The surface this nanobody covers on RraB, the ribonuclease E inhibitor of Thalassotalea euphylliae, takes in several β-strands, their adjoining loops and a neighbouring helix. Acidic and nonpolar side chains lie close together across it.

Target sequence: MSFPNDETGNVLQEMQQAGIELNEMHDVVFFQLFEQKAQAEQLVAHLQAVAPDMVVELHPDETPNVWDVDCTVRMVPSYEGIVAQEAEFEQLAAKFSGYNDGWGIEA

Starting nanobody sequence: QVQLVESGGGLVQTGGSLRLSCAASGRTSDINAVGWFRQAPGKEREFVSSIILRNGMAFYANSVKGRFTISRDNAKNTVYLQMNSLKAEDTAVYYCAANLSRVFVASLPSQYDYWGQGTQVTVSS

Structure prediction before any mutation:
Amino acid sequence: MSFPNDETGNVLQEMQQAGIELNEMHDVVFFQLFEQKAQAEQLVAHLQAVAPDMVVELHPDETPNVWDVDCTVRMVPSYEGIVAQEAEFEQLAAKFSGYNDGWGIEA
Amino acid sequence: QVQLVESGGGLVQTGGSLRLSCAASGRTSDINAVGWFRQAPGKEREFVSSIILRNGMAFYANSVKGRFTISRDNAKNTVYLQMNSLKAEDTAVYYCAANLSRVFVASLPSQYDYWGQGTQVTVSS
Repeated sequence: MSFPNDETGNVLQEMQQAGIELNEMHDVVFFQLFEQKAQAEQLVAHLQAVAPDMVVELHPDETPNVWDVDCTVRMVPSYEGIVAQEAEFEQLAAKFSGYNDGWGIEA
Repeated sequence: QVQLVESGGGLVQTGGSLRLSCAASGRTSDINAVGWFRQAPGKEREFVSSIILRNGMAFYANSVKGRFTISRDNAKNTVYLQMNSLKAEDTAVYYCAANLSRVFVASLPSQYDYWGQGTQVTVSS
């Protein structure tokens, strides 16, 4: 039991218990939502300028007038690393009136 | 409560194609992602593919990349797995599964809260 008992900690514990090497680099996708396409485009443009190697994809959401920005970060998925990255994306998305909506890992 | 029903399995020749369907009912607005897993006799359940329902982002196991395509029709609450260039190694029972969390690991069966009954896919030479 090396992880906090929260949603992120539980996922990481399940990965470790399944034999996934958490000390290696993985592609982690962080999801942000926007209620105007132009706002999502502002985050995309910002990320292209400050993180040109990050894979960033813009999609219409199934909900009308909602837009998704999917940011793929290659990182070691430590608990502290994921929490810090979520906090950074939360601040960035909020600058353009968006918000975080979770993360996923292919593993 | 979510219910999942697979369909579209069957017998197909090597090199052929098949499309599986996963129809969801119940509290479908709670579903974050739908995944496909497969299990051959005597083997553990293996990740095949998954899709985030709200935006269409898809994940694939390396063994199926370029051959299988996952897609969704949210109006019908249905996810599809288009399987092309089928090989004998693809023979298995295919299960769809639903993840209801905002975060998940696509490849791990324990990350999926609801499961269908499975549909048999048999690839013969």

Residues are numbered sequentially along each chain, not by an antibody scheme. At the outset, the binder's CDR2 lies over the strands near target F31 and D68, while its CDR3 runs alongside target W103 to E106 and reaches the helix. All structures and binding changes described here are computed, and none has been confirmed by measurement. Each candidate carries one mutation in the binder and is compared with the parent sequence, the best design up to that point.

## Candidate 1: position 108

L108->I in CDR3 is expected to lower affinity for the target. Leucine rests against target E14, M15, A18 and I20, along the helix and the loop after it. Isoleucine keeps the nonpolar partners but loses E14. Since the two side chains are isomers, the likely cause is shape: branching nearer the backbone may fit this patch less well. Leucine stays.

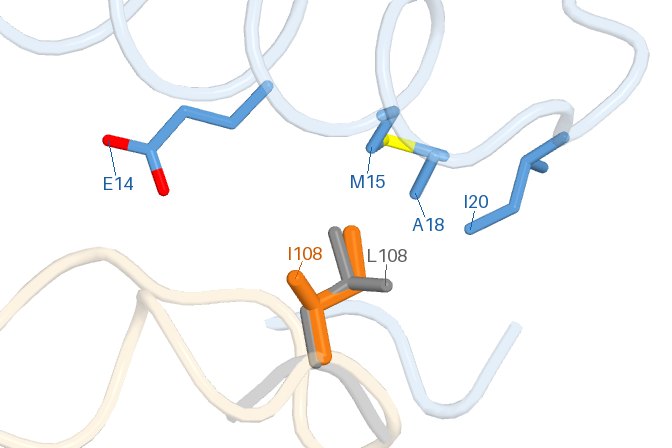
L108->I beside target E14, M15, A18 and I20, with the old side chain in gray, the new one in orange and target residues in blue. Dashes in these pictures mark polar contacts in a single prediction; a bond that most other predictions lack is treated as absent in the text.

## Candidate 2: position 102

For the R102->S variant, predicted binding deteriorates. This CDR3 arginine lies against target D101, forms a salt bridge with it, and shares a backbone hydrogen bond with target W103. Serine keeps none of these and only grazes target E7 and D101 to W103. It is probably too short, and lacks the charge, to engage the aspartate. The parent is unchanged.

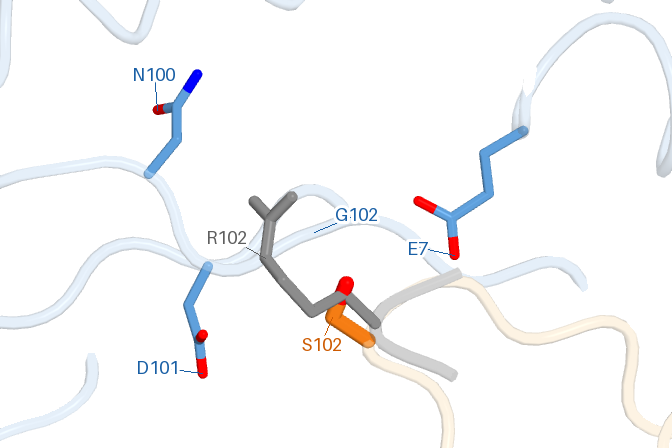
R102->S with target E7, N100, D101 and G102.

## Candidate 3: position 55

The N55->R form, altered in CDR2, is predicted to bind better than the parent sequence. Asparagine touches target D68 and hydrogen-bonds to D70. Arginine forms salt bridges with target D68, D70 and D101, lies against F31 and D68, and donates a hydrogen bond to the Q32 backbone. Its long, positive side chain appears well matched to this cluster of carboxylates.

Further salt bridges appear from binder R54 to target D61 and from framework R72 to target E62. The mutation is carried forward.

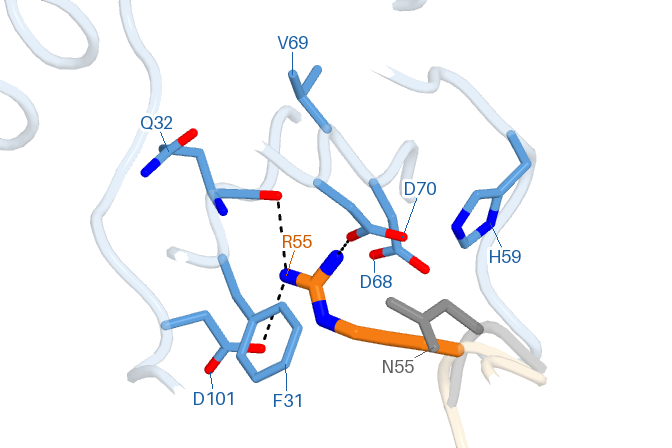
N55->R among target F31, Q32, D68, D70 and D101.

## Candidate 4: position 108

The computed effect of L108->E is a decrease in binding. In the current parent, leucine packs against target M15, A18 and I20, whereas glutamate only brushes A18 and I20. A carboxylate is costly to strip of water, and this nonpolar patch presumably offers little in return. Leucine is kept.

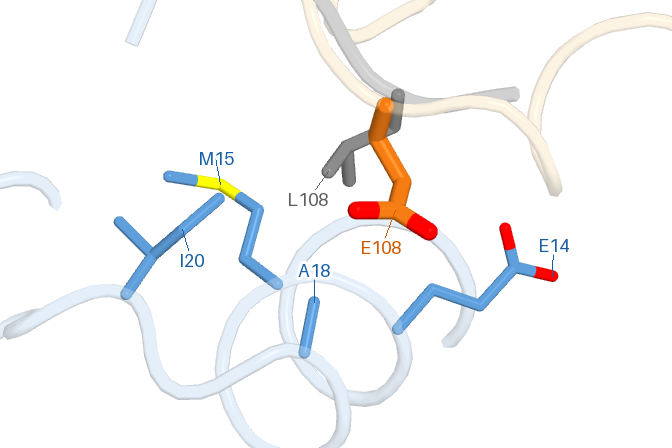
L108->E near target E14, M15, A18 and I20.

## Candidate 5: position 102

R102->K is expected to leave affinity about where it is. Lysine reproduces both the salt bridge with target D101 and the backbone hydrogen bond with target W103. Taken with the serine result, this suggests that the position needs a long, positive side chain, and that either basic residue will serve. With no gain, arginine remains.

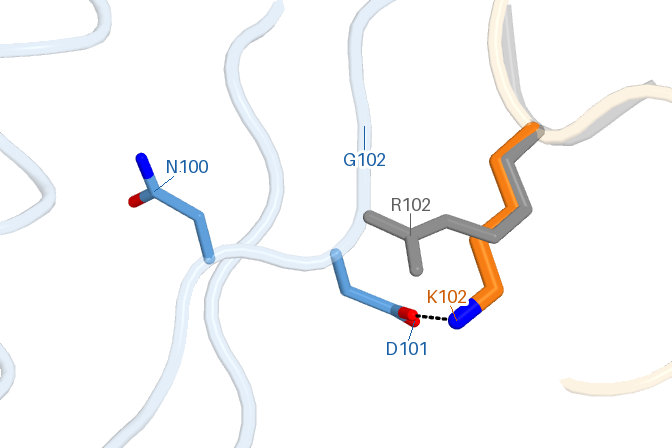
R102->K beside target N100, D101 and G102.

## Candidate 6: position 54

For the R54->K variant in CDR2, predicted binding persists essentially unchanged. Arginine lies against target D61 and forms salt bridges with D61, D68 and D101. Lysine gives these up, keeps the backbone hydrogen bond with target E62 and adds a hydrogen bond to T63.

The lost pairings may be dispensable because binder R55 already engages target D68 and D101. A salt bridge in a model need not contribute much. The parent retains R54.

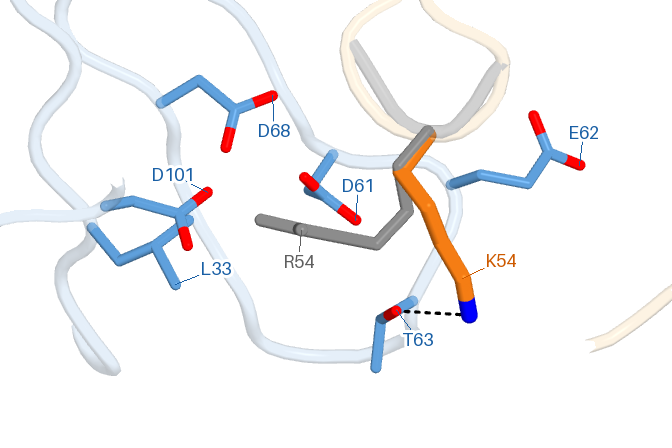
R54->K with target D61, E62, T63, D68 and D101.

## Candidate 7: position 55

Against the target, the R55->M form is predicted to perform far worse than the parent sequence. Methionine still lies against target F31 and D68, and also meets H59, but the salt bridges and the hydrogen bond to the Q32 backbone are gone. Length and packing alone seem a poor substitute for arginine's charged tip. The mutation is discarded.

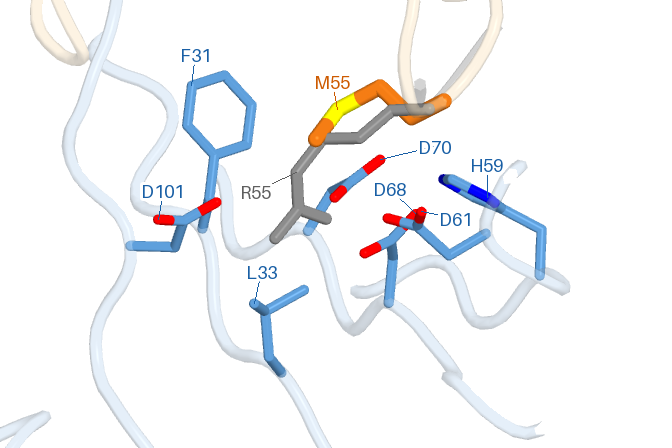
R55->M among target F31, H59, D68, D70 and D101.

## Candidate 8: position 53

The predicted change for L53->G in CDR2 is a decrease in binding. Leucine and glycine alike make only glancing contact with target E62, so the contacts do not explain the result. Glycine might loosen the loop that presents binder R54 and R55, but that is conjecture. Leucine stays.

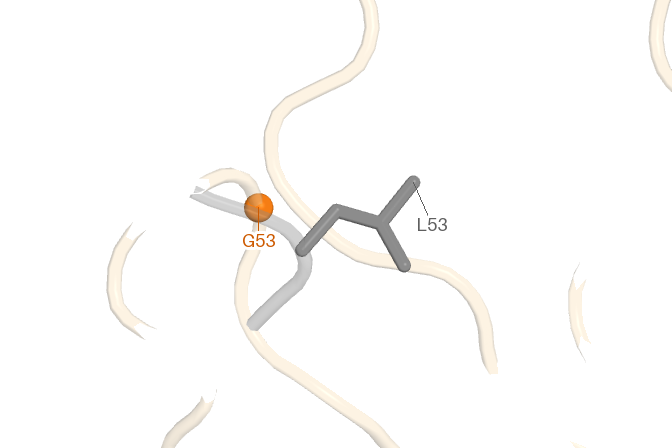
L53->G, with no target residue close enough to be drawn.

## Candidate 9: position 57

M57->R in CDR2 is expected to raise affinity. Methionine packs against target V29, F31 and D70. Arginine keeps V29 and exchanges the other packing for salt bridges with target E57 and D70. Its hydrocarbon stem can cover the valine while its tip reaches the acids, which plausibly explains the gain. In CDR3, binder V103 also shifts its contact from target V11 to G102. This candidate becomes the parent, with both R55 and R57.

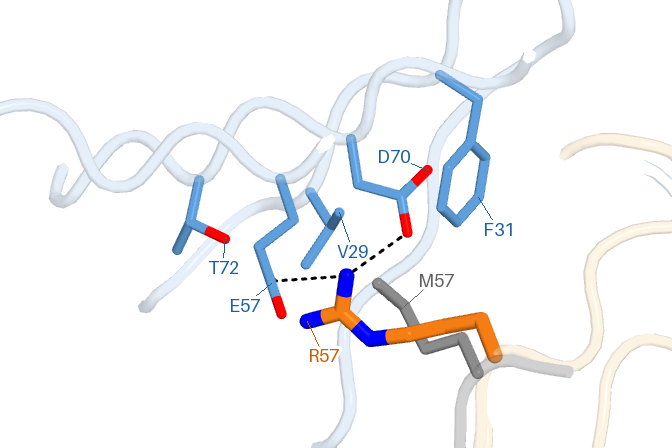
M57->R with target V29, F31, E57, D70 and T72.

## Candidate 10: position 55

For the R55->T variant, predicted binding deteriorates sharply. Threonine touches target H59 and D68, but loses F31, the salt bridges, and the hydrogen bonds that arginine now makes to the backbone of target Q32 and V69. Binder R102 and F104 also lose their backbone bonds to target W103, hinting that the disturbance spreads to CDR3. Arginine is retained.

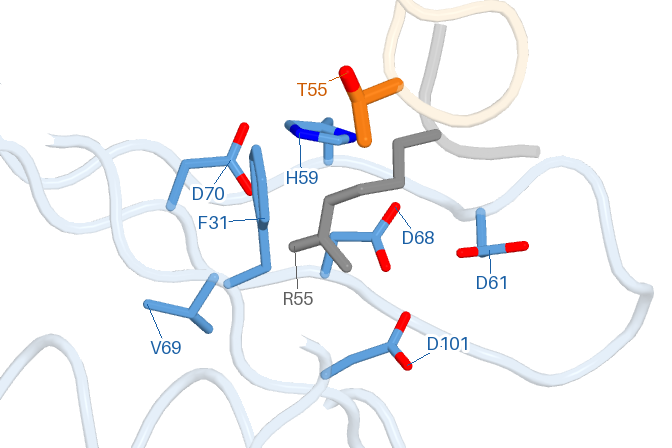
R55->T near target F31, H59, D68, V69, D70 and D101.

## Candidate 11: position 104

The F104->W form, altered in CDR3, is predicted to perform on a par with the parent sequence. Both residues hydrogen-bond through their backbone to target W103 and I105, bonds that need no particular side chain. The larger ring adds contact with target G104, while binder V103 loses target G102 and a salt bridge from binder K65 to target E106 disappears. There seems to be room for tryptophan but no net benefit, and phenylalanine stays.

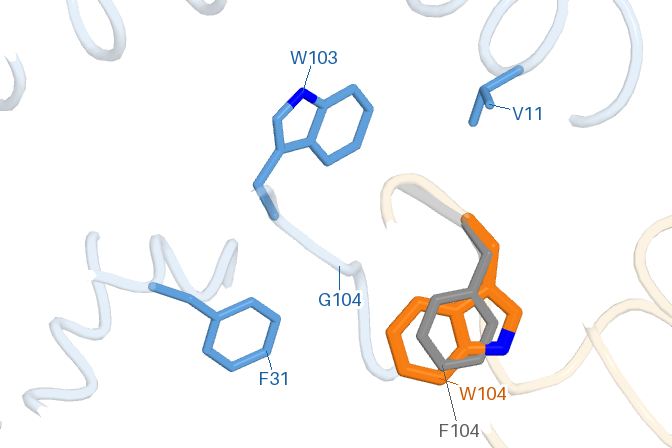
F104->W beside target V11, F31, W103 and G104.

## Candidate 12: position 107

The computed effect of S107->D in CDR3 is weaker binding. Serine hydrogen-bonds to the backbone of target E106 and A107, whereas aspartate merely rests against A107. It cannot donate a hydrogen bond as the hydroxyl does, and its charge may be repelled by E106. Binder Y60 and K65 also lose their links to target E106, and binder R102 its salt bridge with target D101. Serine is kept.

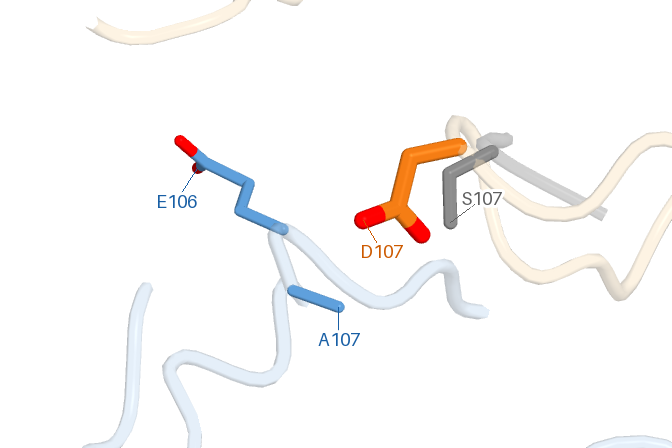
S107->D next to target E106 and A107.

## Candidate 13: position 52

I52->T in CDR2 is expected to lower affinity. Isoleucine packs against the ring of target F31, while the smaller, more polar threonine has no lasting contact with the target. The loss of that nonpolar contact is the simplest explanation, although links from binder K65 to target E106 and from binder S101 to target E7 also lapse. The parent keeps I52.

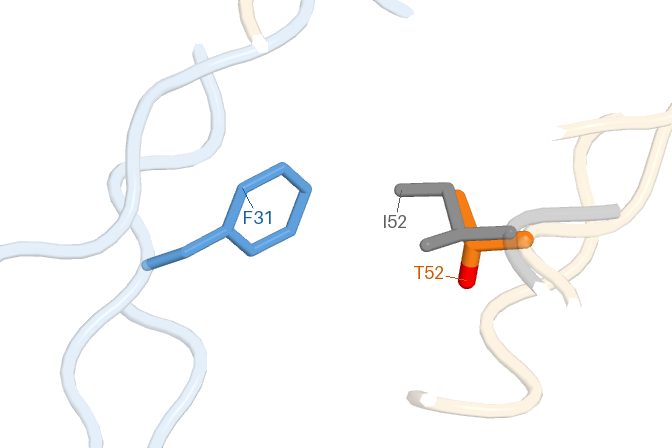
I52->T facing target F31.

## Candidate 14: position 32

For the N32->Y variant in CDR1, predicted binding improves. Asparagine makes no stable contact with the target, and tyrosine only just reaches target F31 and D101, which explains little by itself. Binder F104, however, now packs against target F31 and G104, so the new ring may help indirectly by positioning CDR3. Binder K65 loses its salt bridge with target E106, and binder V103 its contact with target G102. Y32 joins R55 and R57 in the parent.

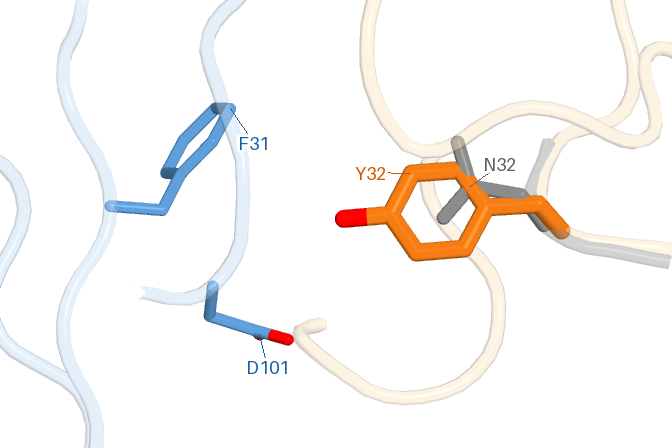
N32->Y near target F31 and D101.

## Candidate 15: position 55

The R55->N form, which restores the starting residue, is predicted to perform far worse than the parent sequence. Asparagine touches target H59 and hydrogen-bonds to D68, but arginine's salt bridges, backbone bonds and contact with F31 are lost. Binder R72 also releases target E62.

New contacts from binder R57 to target D70 and T72, and from binder V103 to target V11, do not appear to compensate. Even with R57 and Y32 present, the acidic cluster seems to need a positive charge at position 55, and arginine stays.

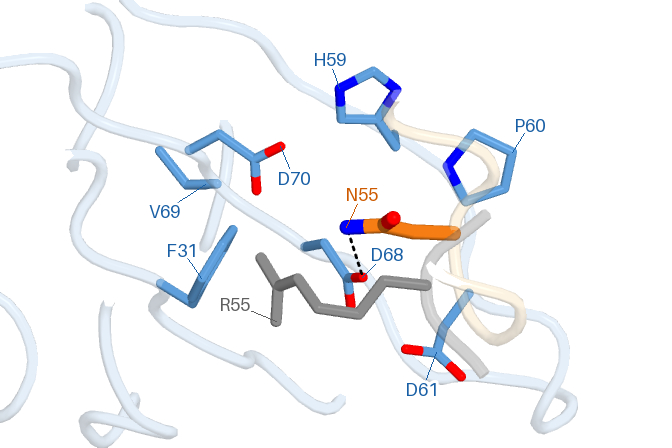
R55->N among target F31, H59, D68, V69 and D70.

## Candidate 16: position 104

For F104->T, the computation shows no appreciable change in binding. Threonine trades packing against target F31 and G104 for V11 and W103, and keeps the backbone bond to I105. Its backbone bond to target W103 is lost, as are the links from binder R102 and V103 to that residue.

Meanwhile binder F47, R57 and F59 gain contact with target E106, F31 and V29, respectively, which may offset the losses. An aromatic ring thus appears optional here. The parent keeps phenylalanine.

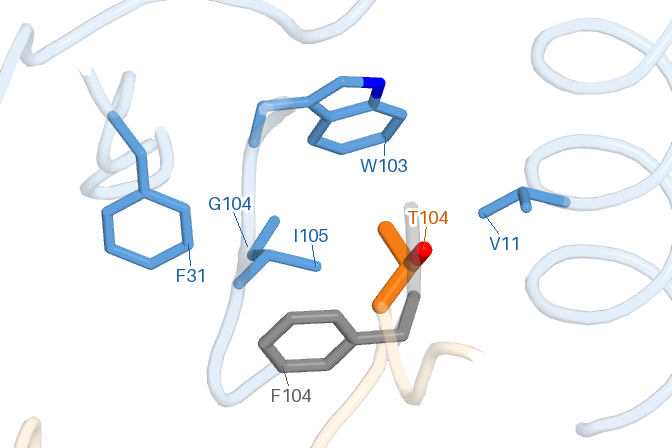
F104->T with target V11, F31, W103, G104 and I105.

## Candidate 17: position 101

S101->Y in CDR3 is expected to leave affinity intact. Serine only skims target E7, and tyrosine finds no steady partner, although binder V103 gains contact with target V11. The position probably lies too far to the margin for the added bulk to matter. Serine remains.

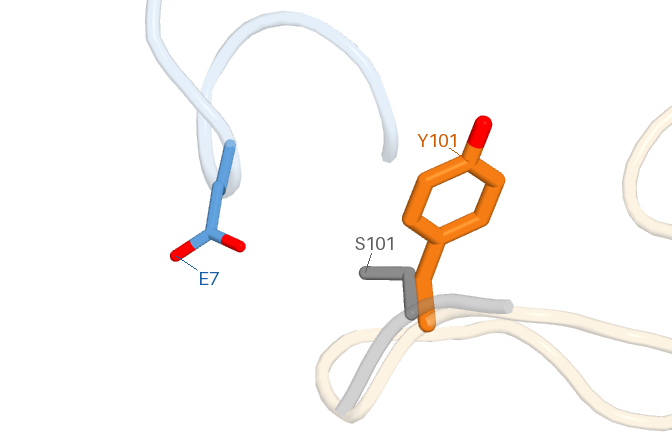
S101->Y near target E7.

## Candidate 18: position 111

For the Q111->W variant in CDR3, predicted binding holds roughly steady. Glutamine hydrogen-bonds to target E14, whereas tryptophan lies along the helix against N10, V11 and E14. Binder F104 and V105 also gain contact with target W103 and V11, respectively. The extra packing may simply balance the lost hydrogen bond, and the mutation is not adopted.

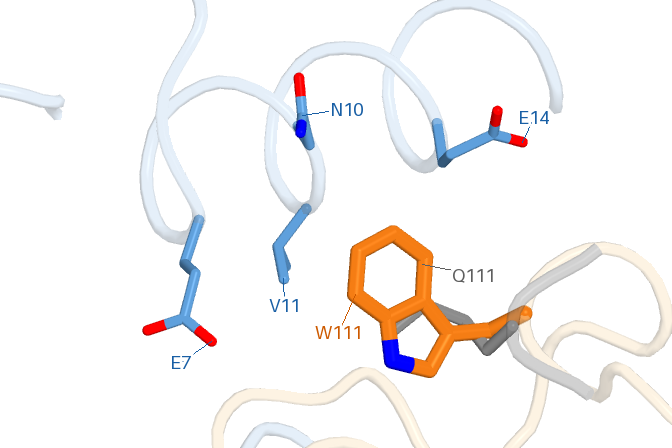
Q111->W along target E7, N10, V11 and E14.

## What the target asks of a binder

The best design combines N32->Y, N55->R and M57->R. It is predicted to bind far better than the starting nanobody, and its interface is modelled with confidence.

Final sequence: QVQLVESGGGLVQTGGSLRLSCAASGRTSDIYAVGWFRQAPGKEREFVSSIILRRGRAFYANSVKGRFTISRDNAKNTVYLQMNSLKAEDTAVYYCAANLSRVFVASLPSQYDYWGQGTQVTVSS

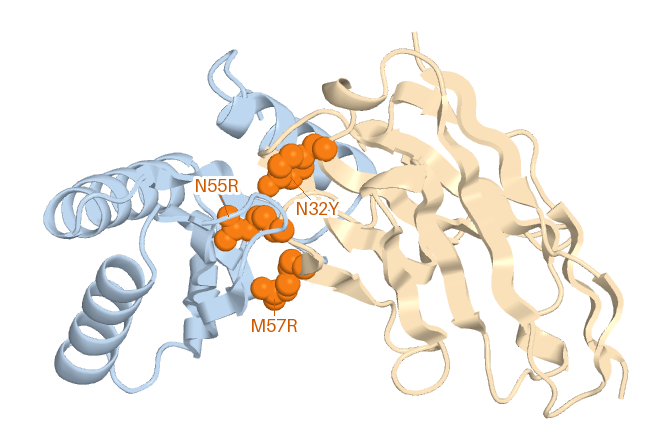
The whole final complex, with the target in pale blue, the binder in pale orange and the side chains that differ from the start as orange spheres.

Above all, the predictions favor arginine at binder position 55, where it reaches target D68, D70 and D101. Neutral residues there, whether long or short, carry a large predicted cost. They also favor arginine at binder 57, beside target E57 and D70, and either arginine or lysine at binder 102, opposite target D101.

Around these charges, the predictions favor isoleucine at binder 52 against target F31, leucine at 108 against target M15, A18 and I20, and serine at 107 to bond with the target backbone. Tyrosine at binder 32 and leucine at 53 are also preferred, perhaps for indirect reasons. Binder positions 54, 101, 104 and 111 tolerate the replacements tried, without predicted gain.

The changes to avoid, on these predictions, are removing the positive charge at binder 55 or 102, shrinking 52 or 53, moving the branch point at 108, and placing an acid at 107 or 108.